Thioredoxin presents an antibody with a mixed chemical problem. The site considered here, on a bacterial form of the protein, is made largely of loops, in which a tryptophan, several aliphatic side chains and stretches of backbone lie close to an arginine and a glutamate. A binder must cover the nonpolar surface while satisfying the polar groups it takes away from water.

Target sequence: MSDKAVELNDDNFEESIKSGKVVLVDFWAEWCGPCKMLTPIIDELAKDFEGKAIISKVNVDNSPNIAQKYSIRSIPSILFFKDGNVEEQMVGVVPKEEITKTINDLM

Starting antibody Fv: VH: QVQLQQPGAELVQPGTSVRLSCKASGYTLTYDFIHWVKQRPGQGLEWIGEINTGNGNTNYNEKFKTKATLTVDKSSSTAYMQLSSLTSEDSAVYYCTRHELYRNYLKYWGQGTLVTVSA VL: DIQMTQSPASLSASVGETVTITCRASGNIYGELAWYQQKQGKSPQLLVYNADELADGVPSRFSGSESGTQYSLKINSLQPEDFGSYYCQHLGGKTLTFGSGTKLELK

All structures and binding outcomes described here were computed, and none was measured. Binder residues carry the label VH or VL and are numbered sequentially along each chain, not by an antibody numbering scheme; unlabelled residues belong to the target. Each round was built on the baseline, the best design up to that point.

In the starting model, the target's R73 was surrounded by both chains. It formed a salt bridge with VH E50, lay against VH F33, VH H99 and VL L91, and hydrogen-bonded to the backbone of CDR-L3. CDR-H3 reached the surface around W31, while CDR-L1 covered the loop from G92 to P95.

Following VH G54P and VH Y102H in round 1, the target was predicted to be bound far more weakly than by the baseline. VH G54, in CDR-H2, had only grazed Q68. VH Y102, in CDR-H3, had nestled against W31, V60, A67, I72 and I75, its backbone hydrogen-bonding to the backbone of R73 and I75. The variant could not be placed reliably on the target, and this round alone could not divide the blame between the mutations.

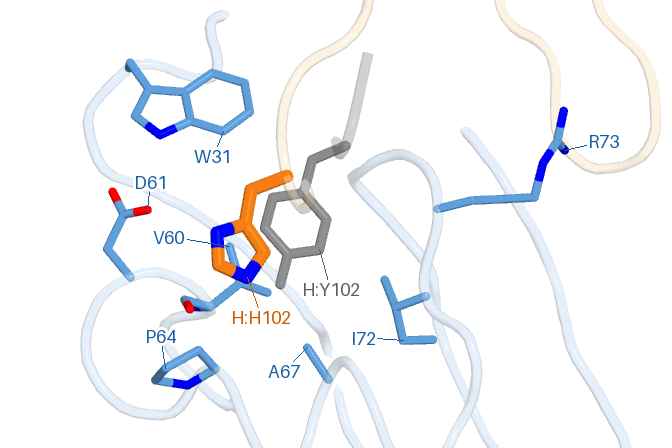
VH Y102H near the target's W31, V60, A67, I72 and R73, with the old side chain in gray, the new one in orange and target residues in blue. Dashes in these pictures mark polar contacts in a single prediction; the text follows the consensus of the predictions, so the two can differ.

Adding VL T95Y in round 2 was expected to weaken binding. The threonine, in CDR-L3, had hydrogen-bonded to R73 through its backbone, and the tyrosine variant had no dependable binding geometry. Tyrosine retains those backbone atoms, so any damage was presumably indirect, perhaps a large ring disturbing the loop that presented them.

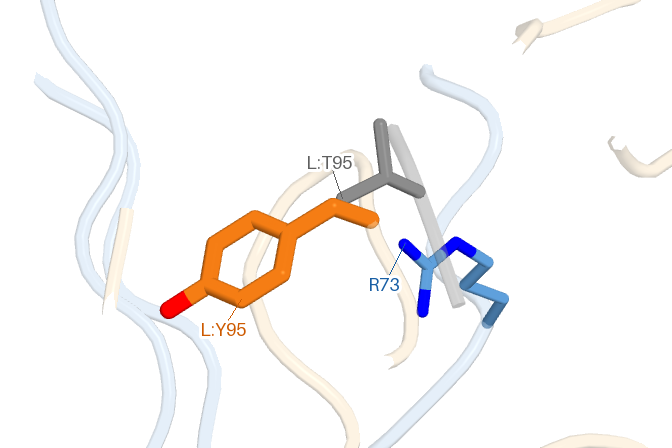
VL T95Y beside the target's R73.

In round 3, the form carrying VH Y102H alone performed far worse than the baseline in the predictions. Its position on the target was again uncertain, and this mutation was evidently sufficient for a loss like that of round 1. Histidine is aromatic but smaller and more polar than tyrosine, and probably made a poor cover for the hydrophobic patch of W31, V60, I72 and I75.

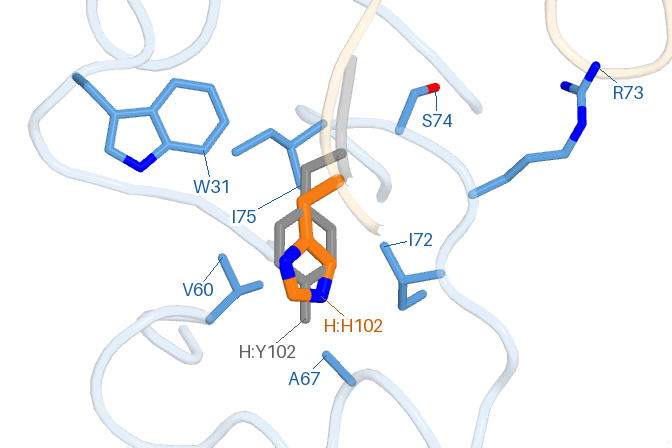
VH Y102H among the target's W31, V60, A67, I72 and I75.

Round 4 flagged VH R103P as a possible loss of affinity. The arginine, in CDR-H3, had rested against W31, and no trustworthy complex emerged with proline. An arginine can lie along an indole ring, whereas proline has little reach and restricts the backbone, here immediately beside VH Y102. Either effect could have contributed.

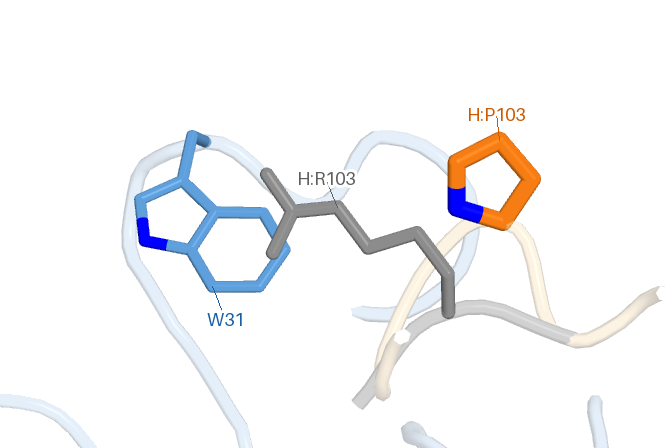
VH R103P next to the target's W31.

With VL Y30D in round 5, the target was expected to be held far less well than by the baseline. This CDR-L1 tyrosine had covered V93, V94 and P95 and hydrogen-bonded to E98; the aspartate variant gave no convincing placement. A short carboxylate plausibly failed on both fronts, offering little nonpolar surface and bringing negative charge toward a glutamate.

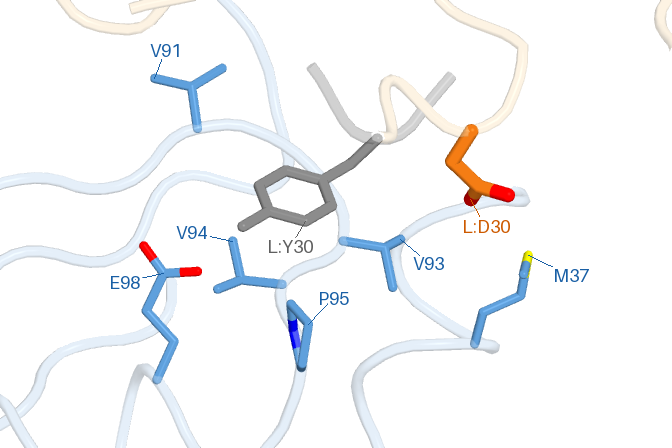
VL Y30D facing the target's V93, V94, P95 and E98.

Introducing VL Y30P in round 6 also made predicted binding weaker, though the drop was less severe than with aspartate. The bound arrangement remained unresolved. Proline avoids the charge conflict but supplies neither a broad ring to span V93 through P95 nor a donor for E98, which suggested that nonpolar character alone was insufficient.

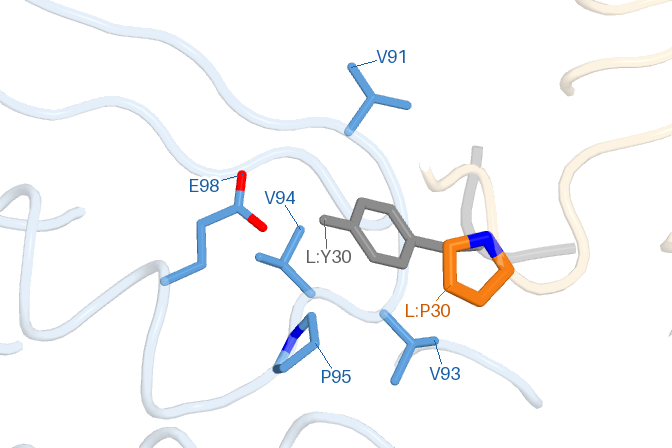
VL Y30P, laid onto the earlier design's pose, near the target's V93, V94, P95 and E98.

The VH Y102K form of round 7 was computed to fare far worse against the target than the baseline. No reliable complex replaced the one in which tyrosine had covered W31 and its aliphatic neighbours. Lysine has length, but it is thin and flexible and ends in a charge that is costly to bury. Together with histidine, it pointed to a need for a large, flat, mostly nonpolar side chain. After this round the starting design was still the baseline.

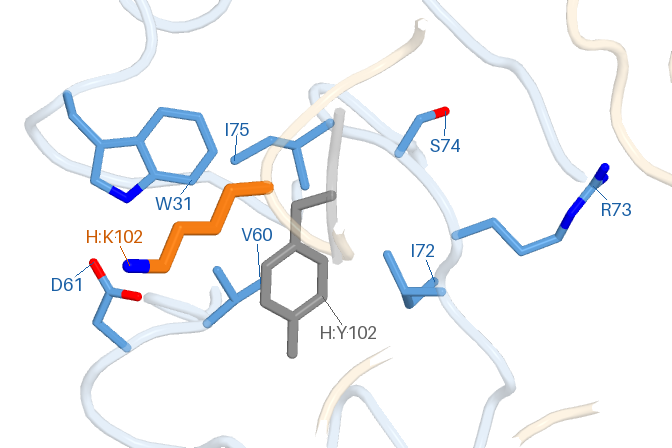
VH Y102K, laid onto the earlier design's pose, among the target's W31, V60, I72 and I75.

In round 8, VL E32M was flagged for a large predicted gain in affinity. The CDR-L1 glutamate had contacted only G92, whereas methionine also reached P34 and V91. Exchanging a carboxylate for a flexible nonpolar chain probably removed the cost of stripping water from a charge on this hydrophobic surface. CDR-H3 also made new hydrogen bonds, from the VH R103 backbone to S74 and from VH N104 to S74 and the backbone of I75. This variant became the baseline.

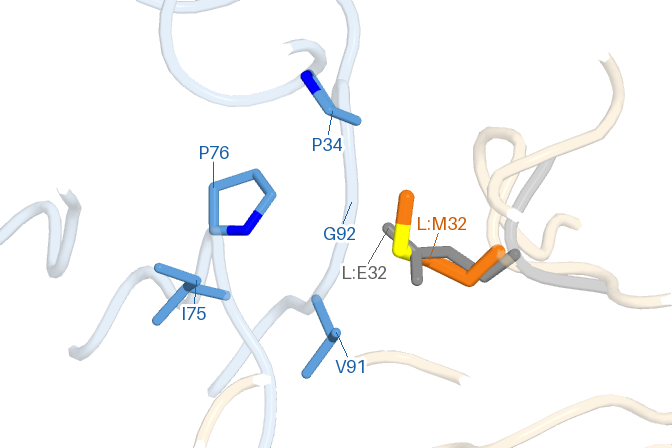
VL E32M near the target's P34, V91 and G92.

After VH N104G and VL N28T in round 9, the target was predicted to be bound less well than by the new baseline. VH N104 had hydrogen-bonded to S74 and the I75 backbone, while glycine merely brushed S74. VL N28 had hydrogen-bonded to E98, while threonine made no lasting contact. The bond from VH R103 to S74 also disappeared, as did the packing of VL Y30 against E98 and of VL M32 against P34. Both amides had served as polar partners, but their separate contributions could not be resolved.

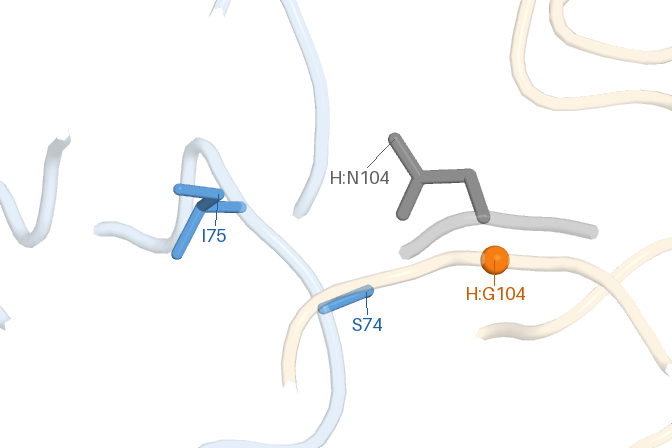
VH N104G beside the target's S74 and I75.

Adding VH E50Q in round 10 was expected to make binding much weaker. The glutamate had lain against R73 and formed a salt bridge with it, and the glutamine variant could not be positioned with confidence. Because glutamine preserves size and shape, the missing charge was the likely cause: an arginine enclosed by a binder benefits from a counterion.

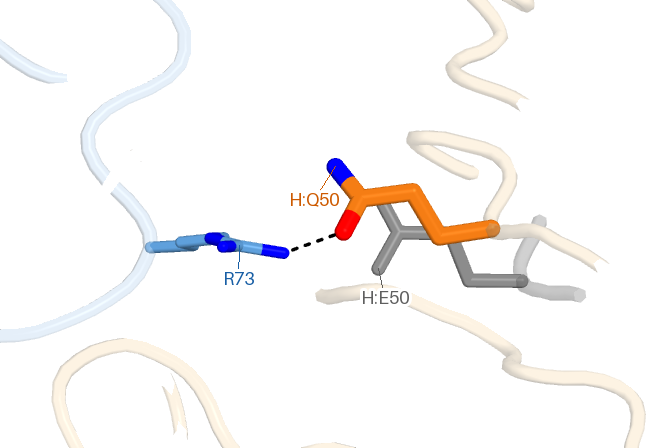
VH E50Q facing the target's R73.

In round 11, the VL M32I form performed on a par with the baseline in the predictions. Isoleucine kept the contacts with V91 and G92 but no longer reached P34. That contact therefore seemed dispensable, and the benefit of round 8 probably owed more to replacing a charge with a hydrophobic group than to methionine's particular shape. The baseline kept methionine.

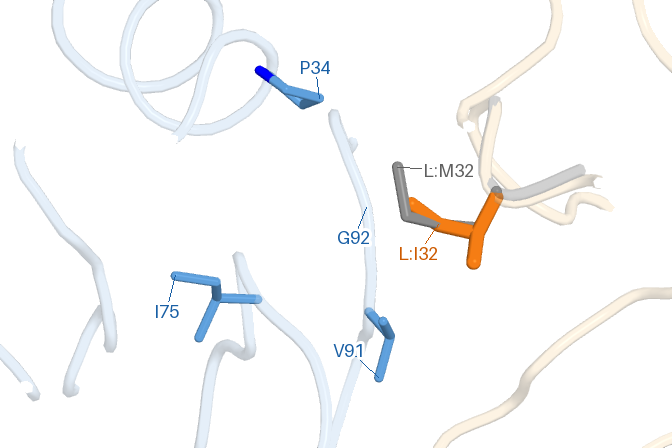
VL M32I near the target's P34, V91 and G92.

Round 12 flagged VH F33M as a possible affinity gain. The CDR-H1 phenylalanine had pressed against R73, which methionine scarcely touched. Meanwhile VH L101 came to lie against R73 and the VL K94 backbone hydrogen-bonded to it, although VH R103 lost its bond to S74. The mutated residue's own contacts did not explain the improvement; a more pliable side chain may have let its neighbours settle around the arginine. The mutation joined the baseline.

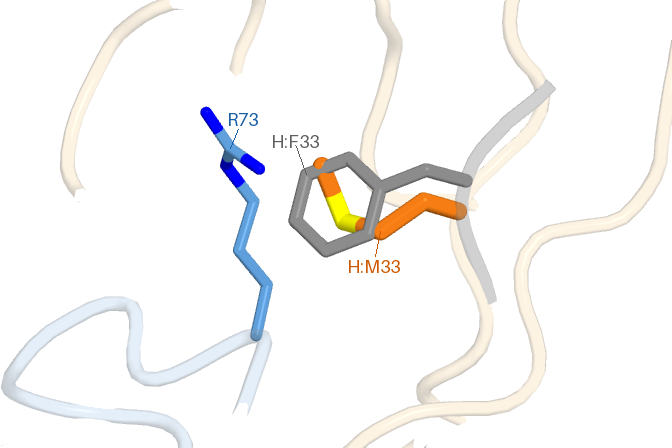
VH F33M beside the target's R73.

Following VH H99F and VL G93L in round 13, the target was predicted to be bound better than by the baseline. VH H99 had hydrogen-bonded to the R73 backbone; phenylalanine gave up that bond but still packed against the arginine. VL G93 had by then only skimmed R73 and V91, whereas leucine hydrogen-bonded to R73 through its backbone and reached Q89 on a target strand. VH Y102 lost contact with A67, VL M32 with P34, and VL K94 its bond to R73. Added nonpolar bulk may have outweighed these losses, but neither mutation could be credited alone. Both were carried forward.

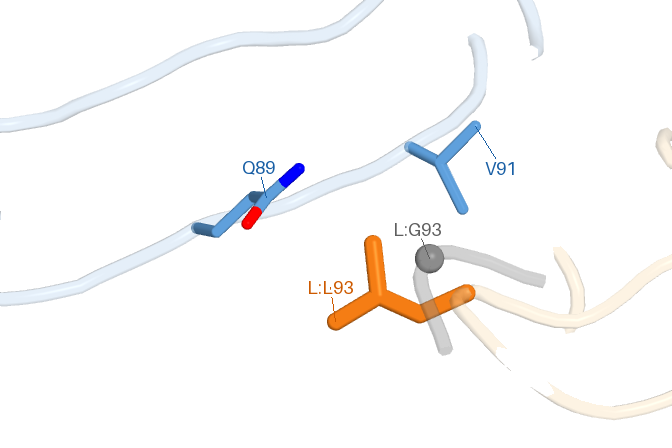
VL G93L near the target's Q89 and V91.

Adding VL Y30R and VL T95S in round 14 was expected to loosen binding. Arginine kept the tyrosine's backbone hydrogen bond with V93 and its contacts from G92 to V94, and made a salt bridge with E98, but no longer packed against P95 or E98. Serine preserved the threonine's backbone bond to R73, and VL L93 gained contact with V91. The lost ring coverage fitted the earlier results at VL position 30, and an exposed salt bridge often repays little, although a penalty from the serine could not be excluded.

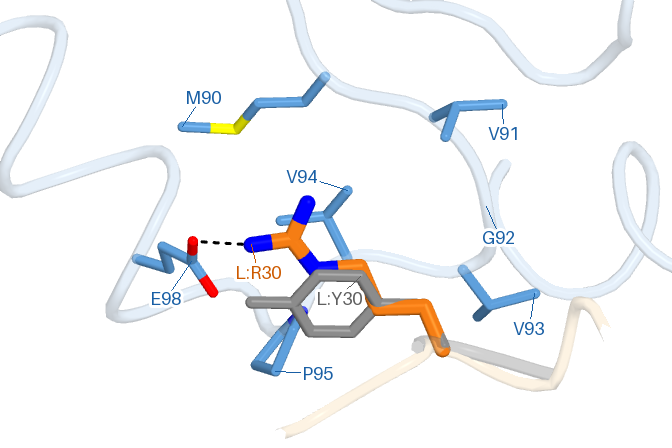
VL Y30R along the target's G92, V93, V94, P95 and E98.

The VL N50Y form of round 15 was computed to perform far worse than the baseline. Asparagine and tyrosine both contacted P34 from CDR-L2, so the larger ring found no new partner. VH Y102 regained A67 and VH N104 packed against and hydrogen-bonded to S74, but VL Y30 lost its backbone bond with V93. The ring may have displaced the light chain, though these contacts hardly accounted for so large a decline.

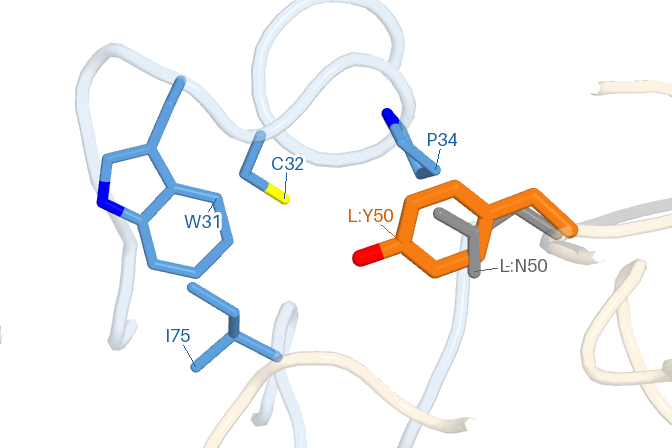
VL N50Y near the target's W31, C32, P34 and I75.

The best design overall was that of round 13, carrying VH F33M, VH H99F, VL E32M and VL G93L. Its modelled interface was confident, and it was predicted to bind far better than the starting antibody.

Final sequence: VH: QVQLQQPGAELVQPGTSVRLSCKASGYTLTYDMIHWVKQRPGQGLEWIGEINTGNGNTNYNEKFKTKATLTVDKSSSTAYMQLSSLTSEDSAVYYCTRFELYRNYLKYWGQGTLVTVSA VL: DIQMTQSPASLSASVGETVTITCRASGNIYGMLAWYQQKQGKSPQLLVYNADELADGVPSRFSGSESGTQYSLKINSLQPEDFGSYYCQHLGLKTLTFGSGTKLELK

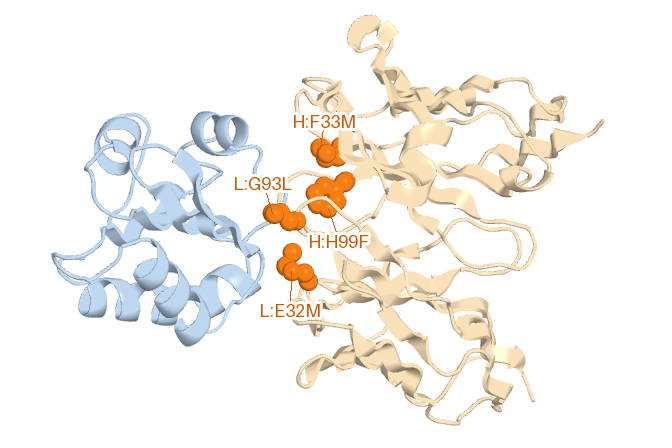
The final complex, with the target in pale blue, the binder in pale orange and side chains that differ from the start as orange spheres.

The predictions favored a binder that enclosed R73 and covered the hydrophobic surfaces around it. R73 called for a negative charge at VH 50 and hydrogen bonds from the CDR-L3 backbone, with phenylalanine at VH 99 and leucine at VL 93 favored as a pair, and methionine preferred to phenylalanine at VH 33. Tyrosine was the best residue tried both at VH 102, over W31, V60, I72 and I75, and at VL 30, over V93 to P95 and beside E98. VL 32 needed a nonpolar side chain against V91 and G92, either methionine or isoleucine. Arginine at VH 103 was worth retaining, as were the asparagines at VH 104 and VL 28, tested only together. The models disfavored charged or smaller residues in place of these tyrosines, a carboxylate at VL 32, neutralizing VH E50, proline at VH 103 or VL 30, and a bulky tyrosine at VL 50 or VL 95.